Substitutions in a nanobody modelled against a bacterial FMN reductase-like protein

An isoleucine on a helix of the target, surrounded by side chains from the binder's CDR1 and CDR2, marks one end of this binding site. At the other end, CDR3 runs alongside a target strand. The target is an NADPH-dependent FMN reductase-like domain-containing protein from Lactobacillaceae, and the binder is a 126-residue nanobody. All structures and changes in binding described here come from computation, not measurement.

Target sequence: MMKIGILIGSLSQKSYSRKIAQFIVNSFPNIAFMELNYRQLSLYDPDLEVTNCPINWQAFRLAIRKFNALLFVTPEYNYSIPGGLKNALDILSGADTEDLLIDKPTMIITDSSGNRGGLIANLQLQQVLRMLGMRVFNNEVTLSKVQELFNDQDELIDQSSRDFLIANVTEFYDFIKHT

Starting nanobody: QVQLVESGGGLVQPGGSLRLSCAASGSTSDYALRGWYRQAPGKQRELVAHILANGFRNYADSVKGRFTISRDNAKNTVYLQMNSLKPEDTAVYYCNEQDFVLIPIKPGSGDGYDSWGQGTQVTVSS

This is the structural model for those sequences.
Amino acid sequence: MMKIGILIGSLSQKSYSRKIAQFIVNSFPNIAFMELNYRQLSLYDPDLEVTNCPINWQAFRLAIRKFNALLFVTPEYNYSIPGGLKNALDILSGADTEDLLIDKPTMIITDSSGNRGGLIANLQLQQVLRMLGMRVFNNEVTLSKVQELFNDQDELIDQSSRDFLIANVTEFYDFIKHT
Amino acid sequence: QVQLVESGGGLVQPGGSLRLSCAASGSTSDYALRGWYRQAPGKQRELVAHILANGFRNYADSVKGRFTISRDNAKNTVYLQMNSLKPEDTAVYYCNEQDFVLIPIKPGSGDGYDSWGQGTQVTVSS
């Protein structure tokens, strides 16, 4: 069974990024999704790699190895990705990670309340993930005015957005299977 | 759900040794931190040692060189070998498992889980 780890950029339980992730998980029962939770990770400090490497960093690195691919679902904070998400990437690329991310397939979904759908965060994250050696999915997947896509029950009701997400995750599934 | 059962506590003279065991039953994860905490009377519970399934381990400064954490993955059991025991090591020792790394994407899933054993008393006294 295909295993995909989801990193959700917002730590808020009420974030639209989390609701988007929920919709995707519910739409693909044939894929084993799990959230990779980075909330407990301390700020990356390279001095700690040698002397006092946090065991939580090692647990997080170990967990990543089990997934066939990563899916990022994140808002844009201050024209970039949220700081906690960047910290998780710093930990995954630290010393002695043994090419943990090299050639691992990945897809990025960004969302925003405005017209741009988190495009700046999307492009910056693409640059970071490519420089880390990941195999980044080609399509730009952005959701604009994300608050307007959901009803009062937090269900994604906008049919165009539903079809867009399903089509892109379906294409990502095929992308993961190509060598 | 993980259930944790400690054993091996007791009374020992200063300089002596004890070996604590923590057997786990139920679902556990390769990424879970298993370990030992202790609580002396009137003090807060403090970390003693953690271990991951791959053998990576971590110790509190106060026990480094004297205590060794190990695990037997086939028995799903974690051990704490306590050597050169001192009166200040007197405490209730608790086995713990934590998994804050992998969580289901469901409403109300929270941030992960931790589980605690009932505790075992270690007393170091002449």
């Amino acid at each position: 069974m295909m295993k995909i780890g989801i990193l959700i950029g917002s730590l808020s339980q009420k974030s639209y990024s989390r609701k988007i992730a929920q919709f995707i998980v519910n739409s693909f029962p044939n894929i084993a999704f799990m959230e990779l939770n980075y909330r407990q990770l301390s700020l990356y400090d390279p001095d700690l790699e040698v002397t006092n490497c946090p065991i939580n960093w090692q647990a997080f690195r170990l967990a990543i190895r089990k997934f066939n691919a990563l899916l990022f679902v994140t808002p844009e904070y201050n024209y970039s990705i949220p700081g906690g998400l960047k910290n998780a990437l710093d930990i995954l690329s630290g010393a002695d990670t043994e090419d943990l991310l090299i050639d691992k397939p990945t897809m990025i979904i960004t969302d925003s309340s405005g017209n741009r759908g988190g495009l700046i965060a999307n492009l910056q994250l693409q640059q970071v993930l490519r420089m880390l050696g990941m195999r980044v999915f080609n399509n730009e997947v952005t959701l604009s005015k994300v608050q307007e896509l959901f009803n009062d029950q937090d269900e994604l009701i906008d049919q165009s957005s539903r079809d867009f997400l399903i089509a892109n995750v379906t294409e990502f599934y095929d992308f993961i299977k190509h060598t | 759900q993980v259930q944790l059962v400690e054993s091996g506590g007791g009374l020992v003279q200063p300089g002596g040794s004890l070996r604590l065991s923590c057997a786990a039953s139920g679902s556990t994860s390769d990424y879970a931190l298993r370990g030992w905490y202790r609580q002396a009377p009137g003090k807060q519970r403090e970390l003693v040692a953690h271990i991951l399934a791959n053998g990576f381990r971590n110790y509190a400064d106060s026990v480094k060189g004297r205590f060794t954490i190990s695990r037997d993955n086939a028995k799903n059991t974690v051990y704490l070998q306590m050597n050169s025991l001192k009166p200040e090591d007197t405490a209730v020792y608790y086995c713990n498992e934590q998994d804050f790394v992998l969580i289901p994407i469901k409403p109300g899933s929270g941030d992960g889980y931790d589980s605690w054993g009932q505790g075992t008393q270690v007393t170091v006294s002449s």

Numbering is sequential along each chain and follows no antibody scheme. Target residues are identified as such, and all others belong to the binder. Each design is built on the best so far, the incumbent, and compared with it.

The first design is P104F, at a CDR3 proline that only grazes target Met34. Predicted affinity worsens. Phe104 packs against that methionine, but Ile105 loses its hold on it, and Leu102 leaves target Ala63. Proline restricts the backbone and may help to position its neighbors.

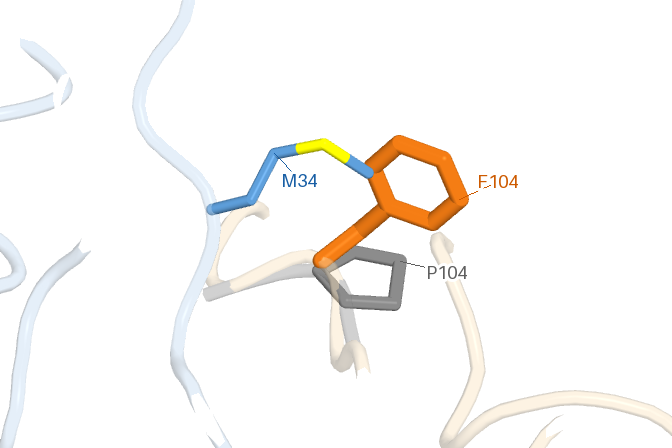
P104F beside target Met34, with the old side chain gray, the new one orange and target residues blue. The close-ups each come from a single predicted structure, whose polar contacts are dashed; the description keeps to bonds found in a majority of the models.

P107F replaces another CDR3 proline, which brushes target Gln22. Relative to the incumbent, this variant reduces predicted binding. The ring finds no stable partner, and Ile103 stops packing against target Asn37. The loop probably gives up rigidity for nothing in return.

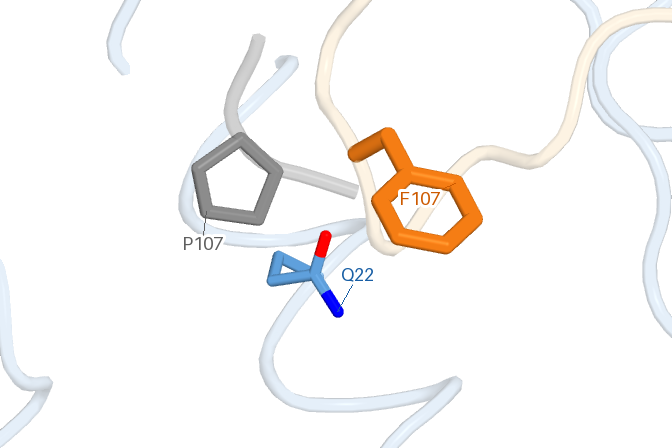
P107F with target Gln22.

I103R alters a residue that packs against target Glu35 and Asn37 and pairs its backbone with that of the glutamate. The computed effect on binding is neutral. Arg103 keeps these contacts and adds a salt bridge to target Glu35, but it also approaches the positive charge of target Arg18. Attraction and repulsion may cancel.

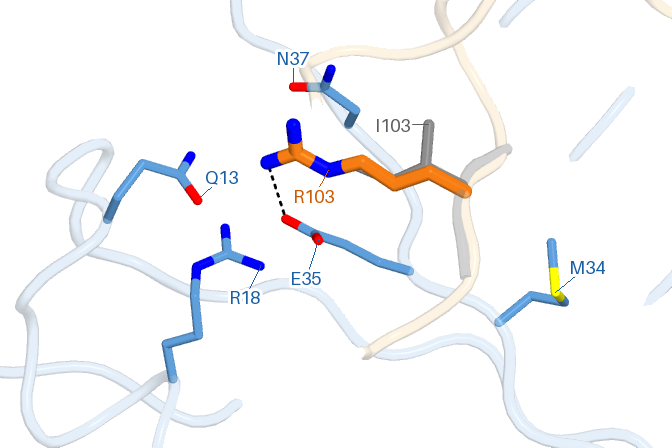
I103R with target Arg18, Glu35 and Asn37.

F100S/L102Y/P104G changes CDR3 in three places. Phe100 packs against target Gln40, Leu102 lies among target Met34, Leu36, Ala63 and Phe67, and Pro104 is as before. Modelled affinity sinks below the incumbent's. Ser100 retains a backbone hydrogen bond to target Asn37 but loses the packing, Tyr102 reaches only the methionine, and Gly104 makes no steady contact. Reduced packing and a looser loop could both contribute.

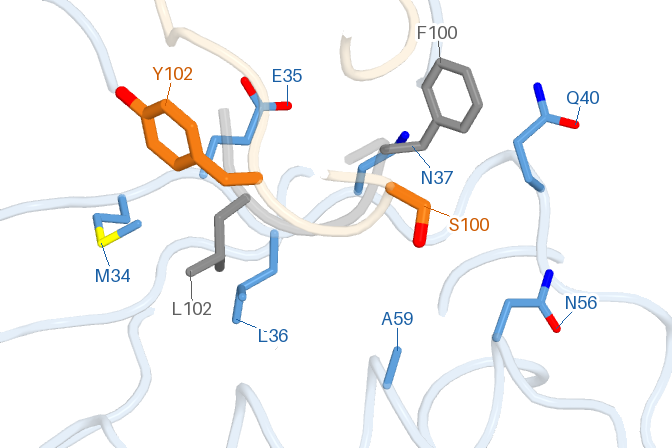
L102Y and F100S with target Met34, Leu36, Asn37 and Gln40.

Next is L33I in CDR1, where leucine touches only target Ile55. Predicted affinity improves greatly, and this design becomes the incumbent. Ile33 packs against target Ile55, Asn56 and Ala59. In CDR2, Asn54 now meets target Leu62, while Asn58 trades its packing on target Ile55 for a hydrogen bond to the backbone of target Cys53. Leucine and isoleucine are isomers, so shape is the likely cause: branching nearer the backbone seems to fit this helix better.

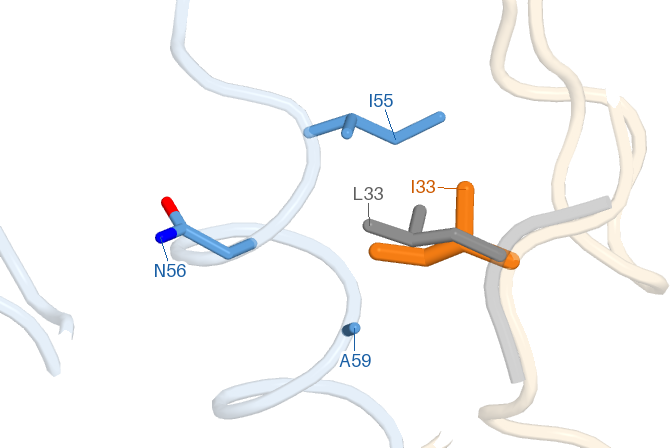
L33I with target Ile55, Asn56 and Ala59.

L52Y/F100Y/V101I enlarges three interface residues. Leu52 rests on target Ile55, Gln58 and Ala59, and Phe100 on target Gln40. Val101 touches target Ala59 and Phe60 and pairs its backbone with target Asn37. This variant sharply reduces predicted binding. The complex cannot be modelled reliably, so there are no new contacts to interpret. Crowding is plausible, but no single substitution can be blamed.

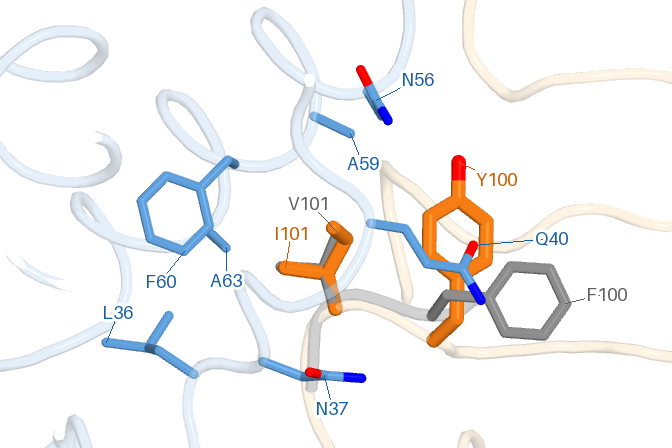
V101I and F100Y with target Asn37, Gln40, Ala59 and Phe60.

F100L removes the ring that lies against target Gln40. Its computed effect on binding is negative. Leu100 keeps the backbone hydrogen bond to target Asn37 but loses the packing, and Asp111 loses its own bond to that asparagine. A flat ring probably covers the glutamine better than a branched chain does.

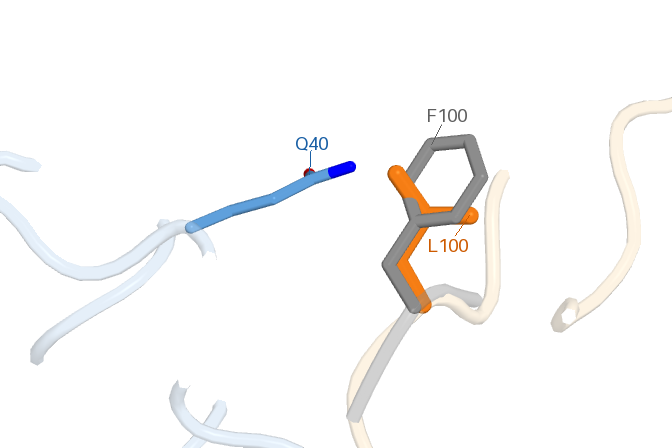
F100L with target Gln40.

D30Y/L102V/I105L spans the site. Asp30 in CDR1 forms a salt bridge with target Lys66, and Leu102 occupies the nonpolar patch around target Met34 and Phe67. Ile105 nestles among target Ile6, Ala21, Gln22, Val25, Met34 and Glu35. Modelled affinity rises above the incumbent's, and all three substitutions are carried forward. Tyr30 packs against target Leu62 and Lys66, and the adjacent Tyr31 gains packing on target Phe67 and a hydrogen bond to target Lys3. Val102 retains target Met34 and Phe67, while Leu105 touches target Ile6, Val25 and Glu35 and makes a backbone hydrogen bond to target Gln22. Better CDR1 packing may outweigh the lost salt bridge, although the credit belongs to the set.

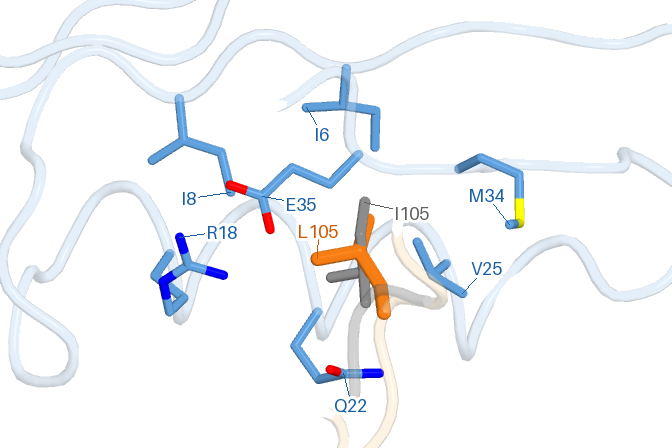
I105L with target Ile6, Gln22, Val25 and Glu35.

Y30D/F56Y/F100L replaces Tyr30 on target Leu62 and Lys66, Phe56 on target Ile55 and Gln58, and Phe100 on target Gln40. Predicted affinity worsens. Tyr56 preserves its packing, but Asp30 only skims its partners, without recovering the salt bridge, and Leu100 again misses the glutamine. F100L is unfavorable alone, so the cost of losing Tyr30 remains uncertain.

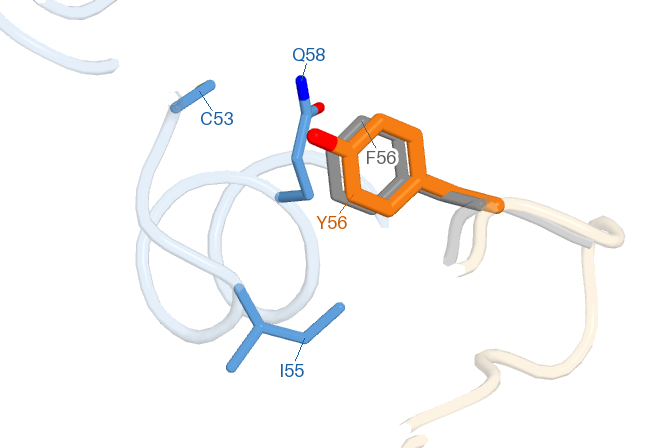
F56Y with target Cys53, Ile55 and Gln58.

I103L alters a residue whose contact in the incumbent is its backbone pairing with target Glu35. The substitution does essentially nothing to predicted binding. Leu103 keeps the pairing and packs against target Glu35 and Asn37, while Asp111 loses its salt bridge to target Arg39. As with arginine at this position, the backbone seems to matter more than the side chain.

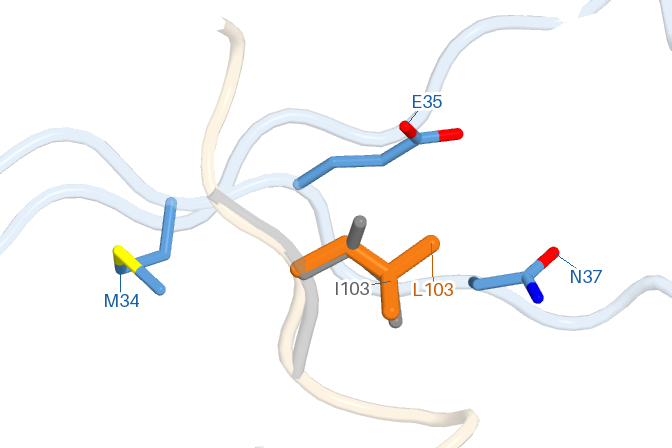
I103L with target Met34, Glu35 and Asn37.

N58K lengthens the residue that hydrogen bonds to the backbone of target Cys53. The computed effect is neutral. Lys58 keeps that bond and adds one to target Asn52. Surface hydrogen bonds compete with water, which may explain why the addition earns nothing.

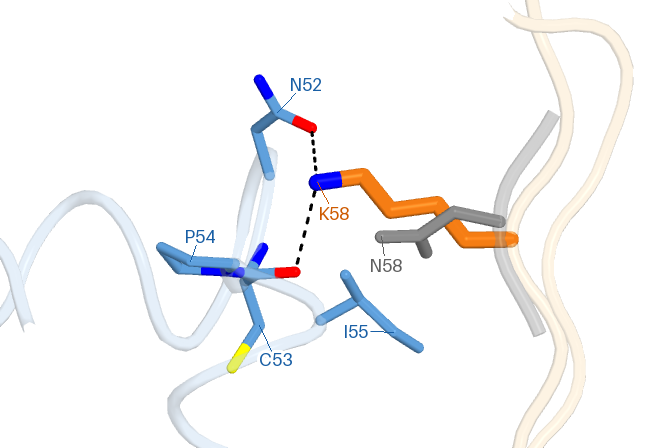
N58K with target Asn52 and Cys53.

F56Y, now alone, adds a hydroxyl to the ring on target Ile55 and Gln58. Modelled affinity stays about level with the incumbent's. Tyr56 packs against the same residues, suggesting that the shared ring does the work.

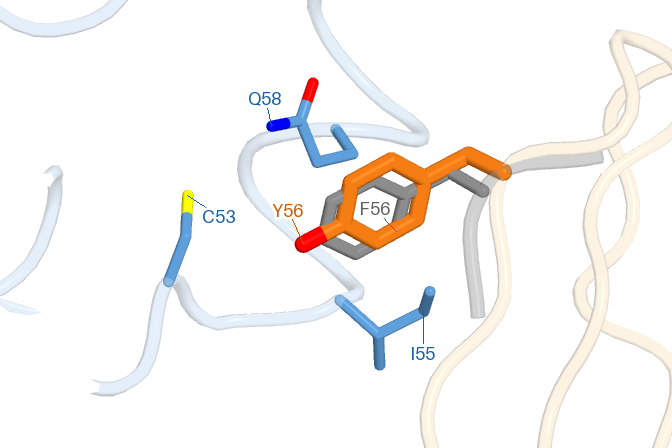
F56Y with target Cys53, Ile55 and Gln58.

D99N removes a charge from a CDR3 residue with no steady target contact. Predicted affinity is maintained. Asn99 also stays clear of the target, and although Val101 regains target Ala59, the charge appears to matter little.

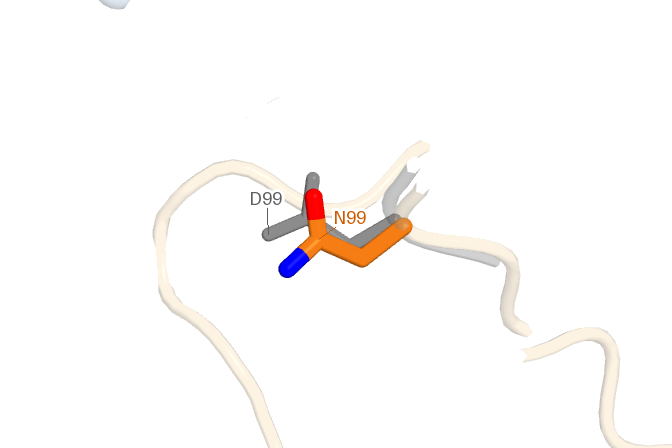
D99N, with no target residue close enough to be drawn.

F56M/P104K/L105F replaces the ring on target Ile55 and Gln58, the proline now packed against target Met34, and the leucine beside target Ile6 and Val25. This variant reduces predicted binding. Met56 loses target Ile55, while Lys104 still touches the methionine. Phe105 reaches further, to target Ile8 and Phe33 among others, but lacks the hydrogen bond to target Gln22. Its wider packing evidently does not compensate for the combined changes.

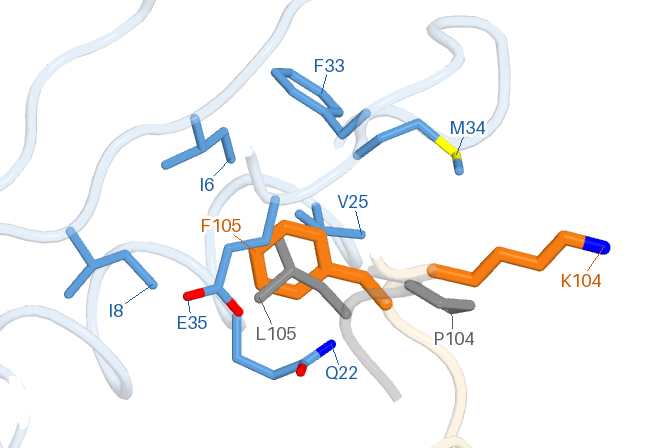
L105F and P104K with target Ile6, Ile8, Val25, Phe33 and Met34.

F100H puts a smaller, more polar ring in place of the one on target Gln40. The computed effect on binding is neutral. His100 preserves both that packing and the backbone bond to target Asn37. Taken with the leucine result, this suggests that flatness counts for more here than hydrophobicity.

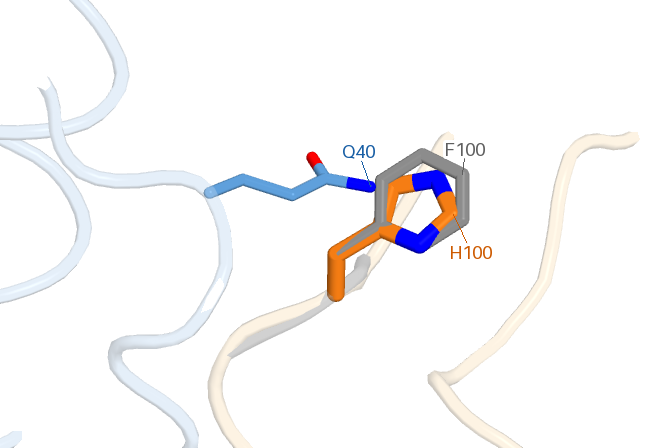
F100H with target Gln40.

D111S removes the CDR3 carboxylate that forms a salt bridge with target Arg39. Modelled affinity stays roughly level with the incumbent's. Ser111 merely grazes target Asn37, so the lost ion pair probably contributes little, as is common at protein surfaces.

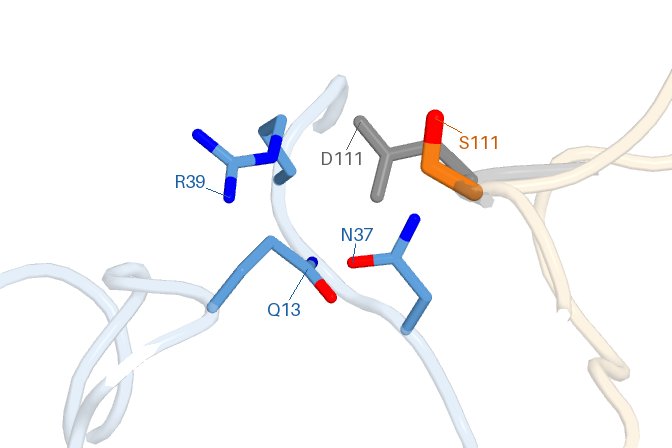
D111S with target Asn37 and Arg39.

I33L/F56Y/L105R alters Ile33 on target Ile55, Asn56 and Ala59, Phe56 on the same helix, and Leu105 beside target Ile6 and Val25. Predicted affinity worsens greatly. Leu33 falls back to target Ile55 alone, and Tyr56 adds a hydrogen bond to target Gln58. Arg105 forms a salt bridge with target Glu35, but leaves target Ile6 and brings its charge near target Arg18. Reversing the favorable L33I probably accounts for much of the loss, and a charge in a largely nonpolar pocket may add to it.

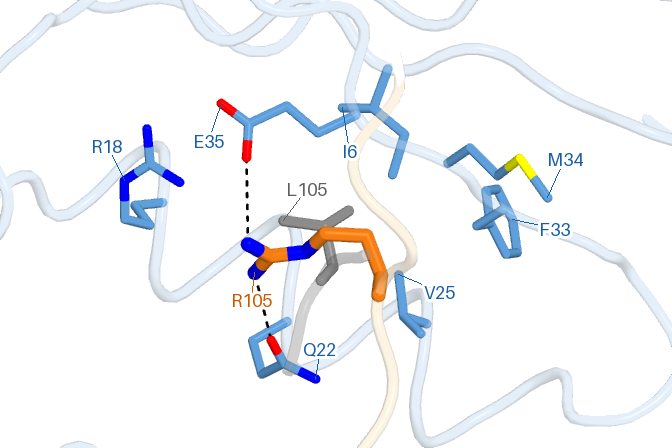
L105R with target Ile6, Arg18, Val25 and Glu35.

F56Y/I103L/D111G changes the ring on target Ile55 and Gln58, the residue paired with target Glu35, and the partner of target Arg39. The combination does essentially nothing to predicted binding. Tyr56 and Leu103 behave as they do singly, and Gly111 makes no steady contact. These positions seem to remain tolerant when changed together.

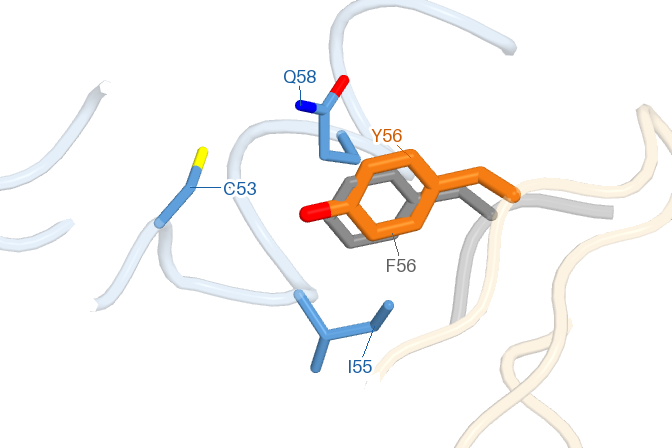
F56Y with target Cys53, Ile55 and Gln58.

The best design overall carries D30Y/L33I/L102V/I105L. Its interface is modelled with confidence, and it is predicted to bind far better than the starting nanobody.

Final nanobody: QVQLVESGGGLVQPGGSLRLSCAASGSTSYYAIRGWYRQAPGKQRELVAHILANGFRNYADSVKGRFTISRDNAKNTVYLQMNSLKPEDTAVYYCNEQDFVVIPLKPGSGDGYDSWGQGTQVTVSS

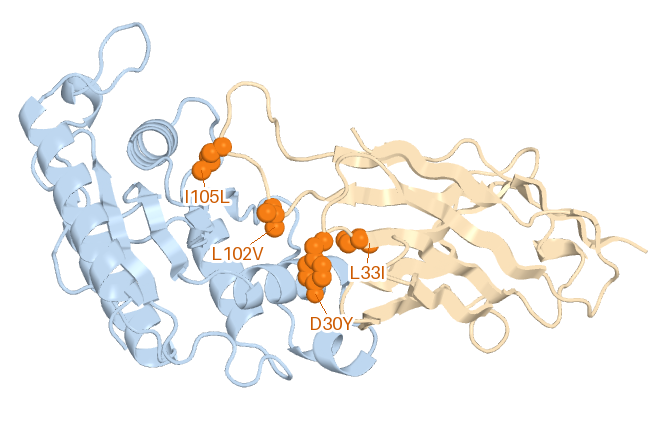
The final complex, with the target pale blue, the binder pale orange and side chains that differ from the start as orange spheres.

The predictions favor a binder that fits closely against the helix bearing target Ile55. The clearest preference is for isoleucine over leucine at position 33, with Leu52 and an aromatic ring at 56 packing alongside. In CDR3 they favor backbone pairing from positions 101 and 103 to target Asn37 and Glu35, and phenylalanine or histidine at 100 against target Gln40. Tyr30 on target Leu62 and Lys66, Val102 on target Met34 and Phe67, and Leu105 beside target Ile6 and Val25 are favored as a group.

Positions 58, 99, 103 and 111 tolerate the substitutions tried, and no added salt bridge comes with a predicted gain. The predictions argue against replacing Pro104 or Pro107 with phenylalanine, removing the ring at 100, or enlarging 52, 100 and 101 together. They also discourage phenylalanine or arginine at 105, though these appear only in combination with other substitutions.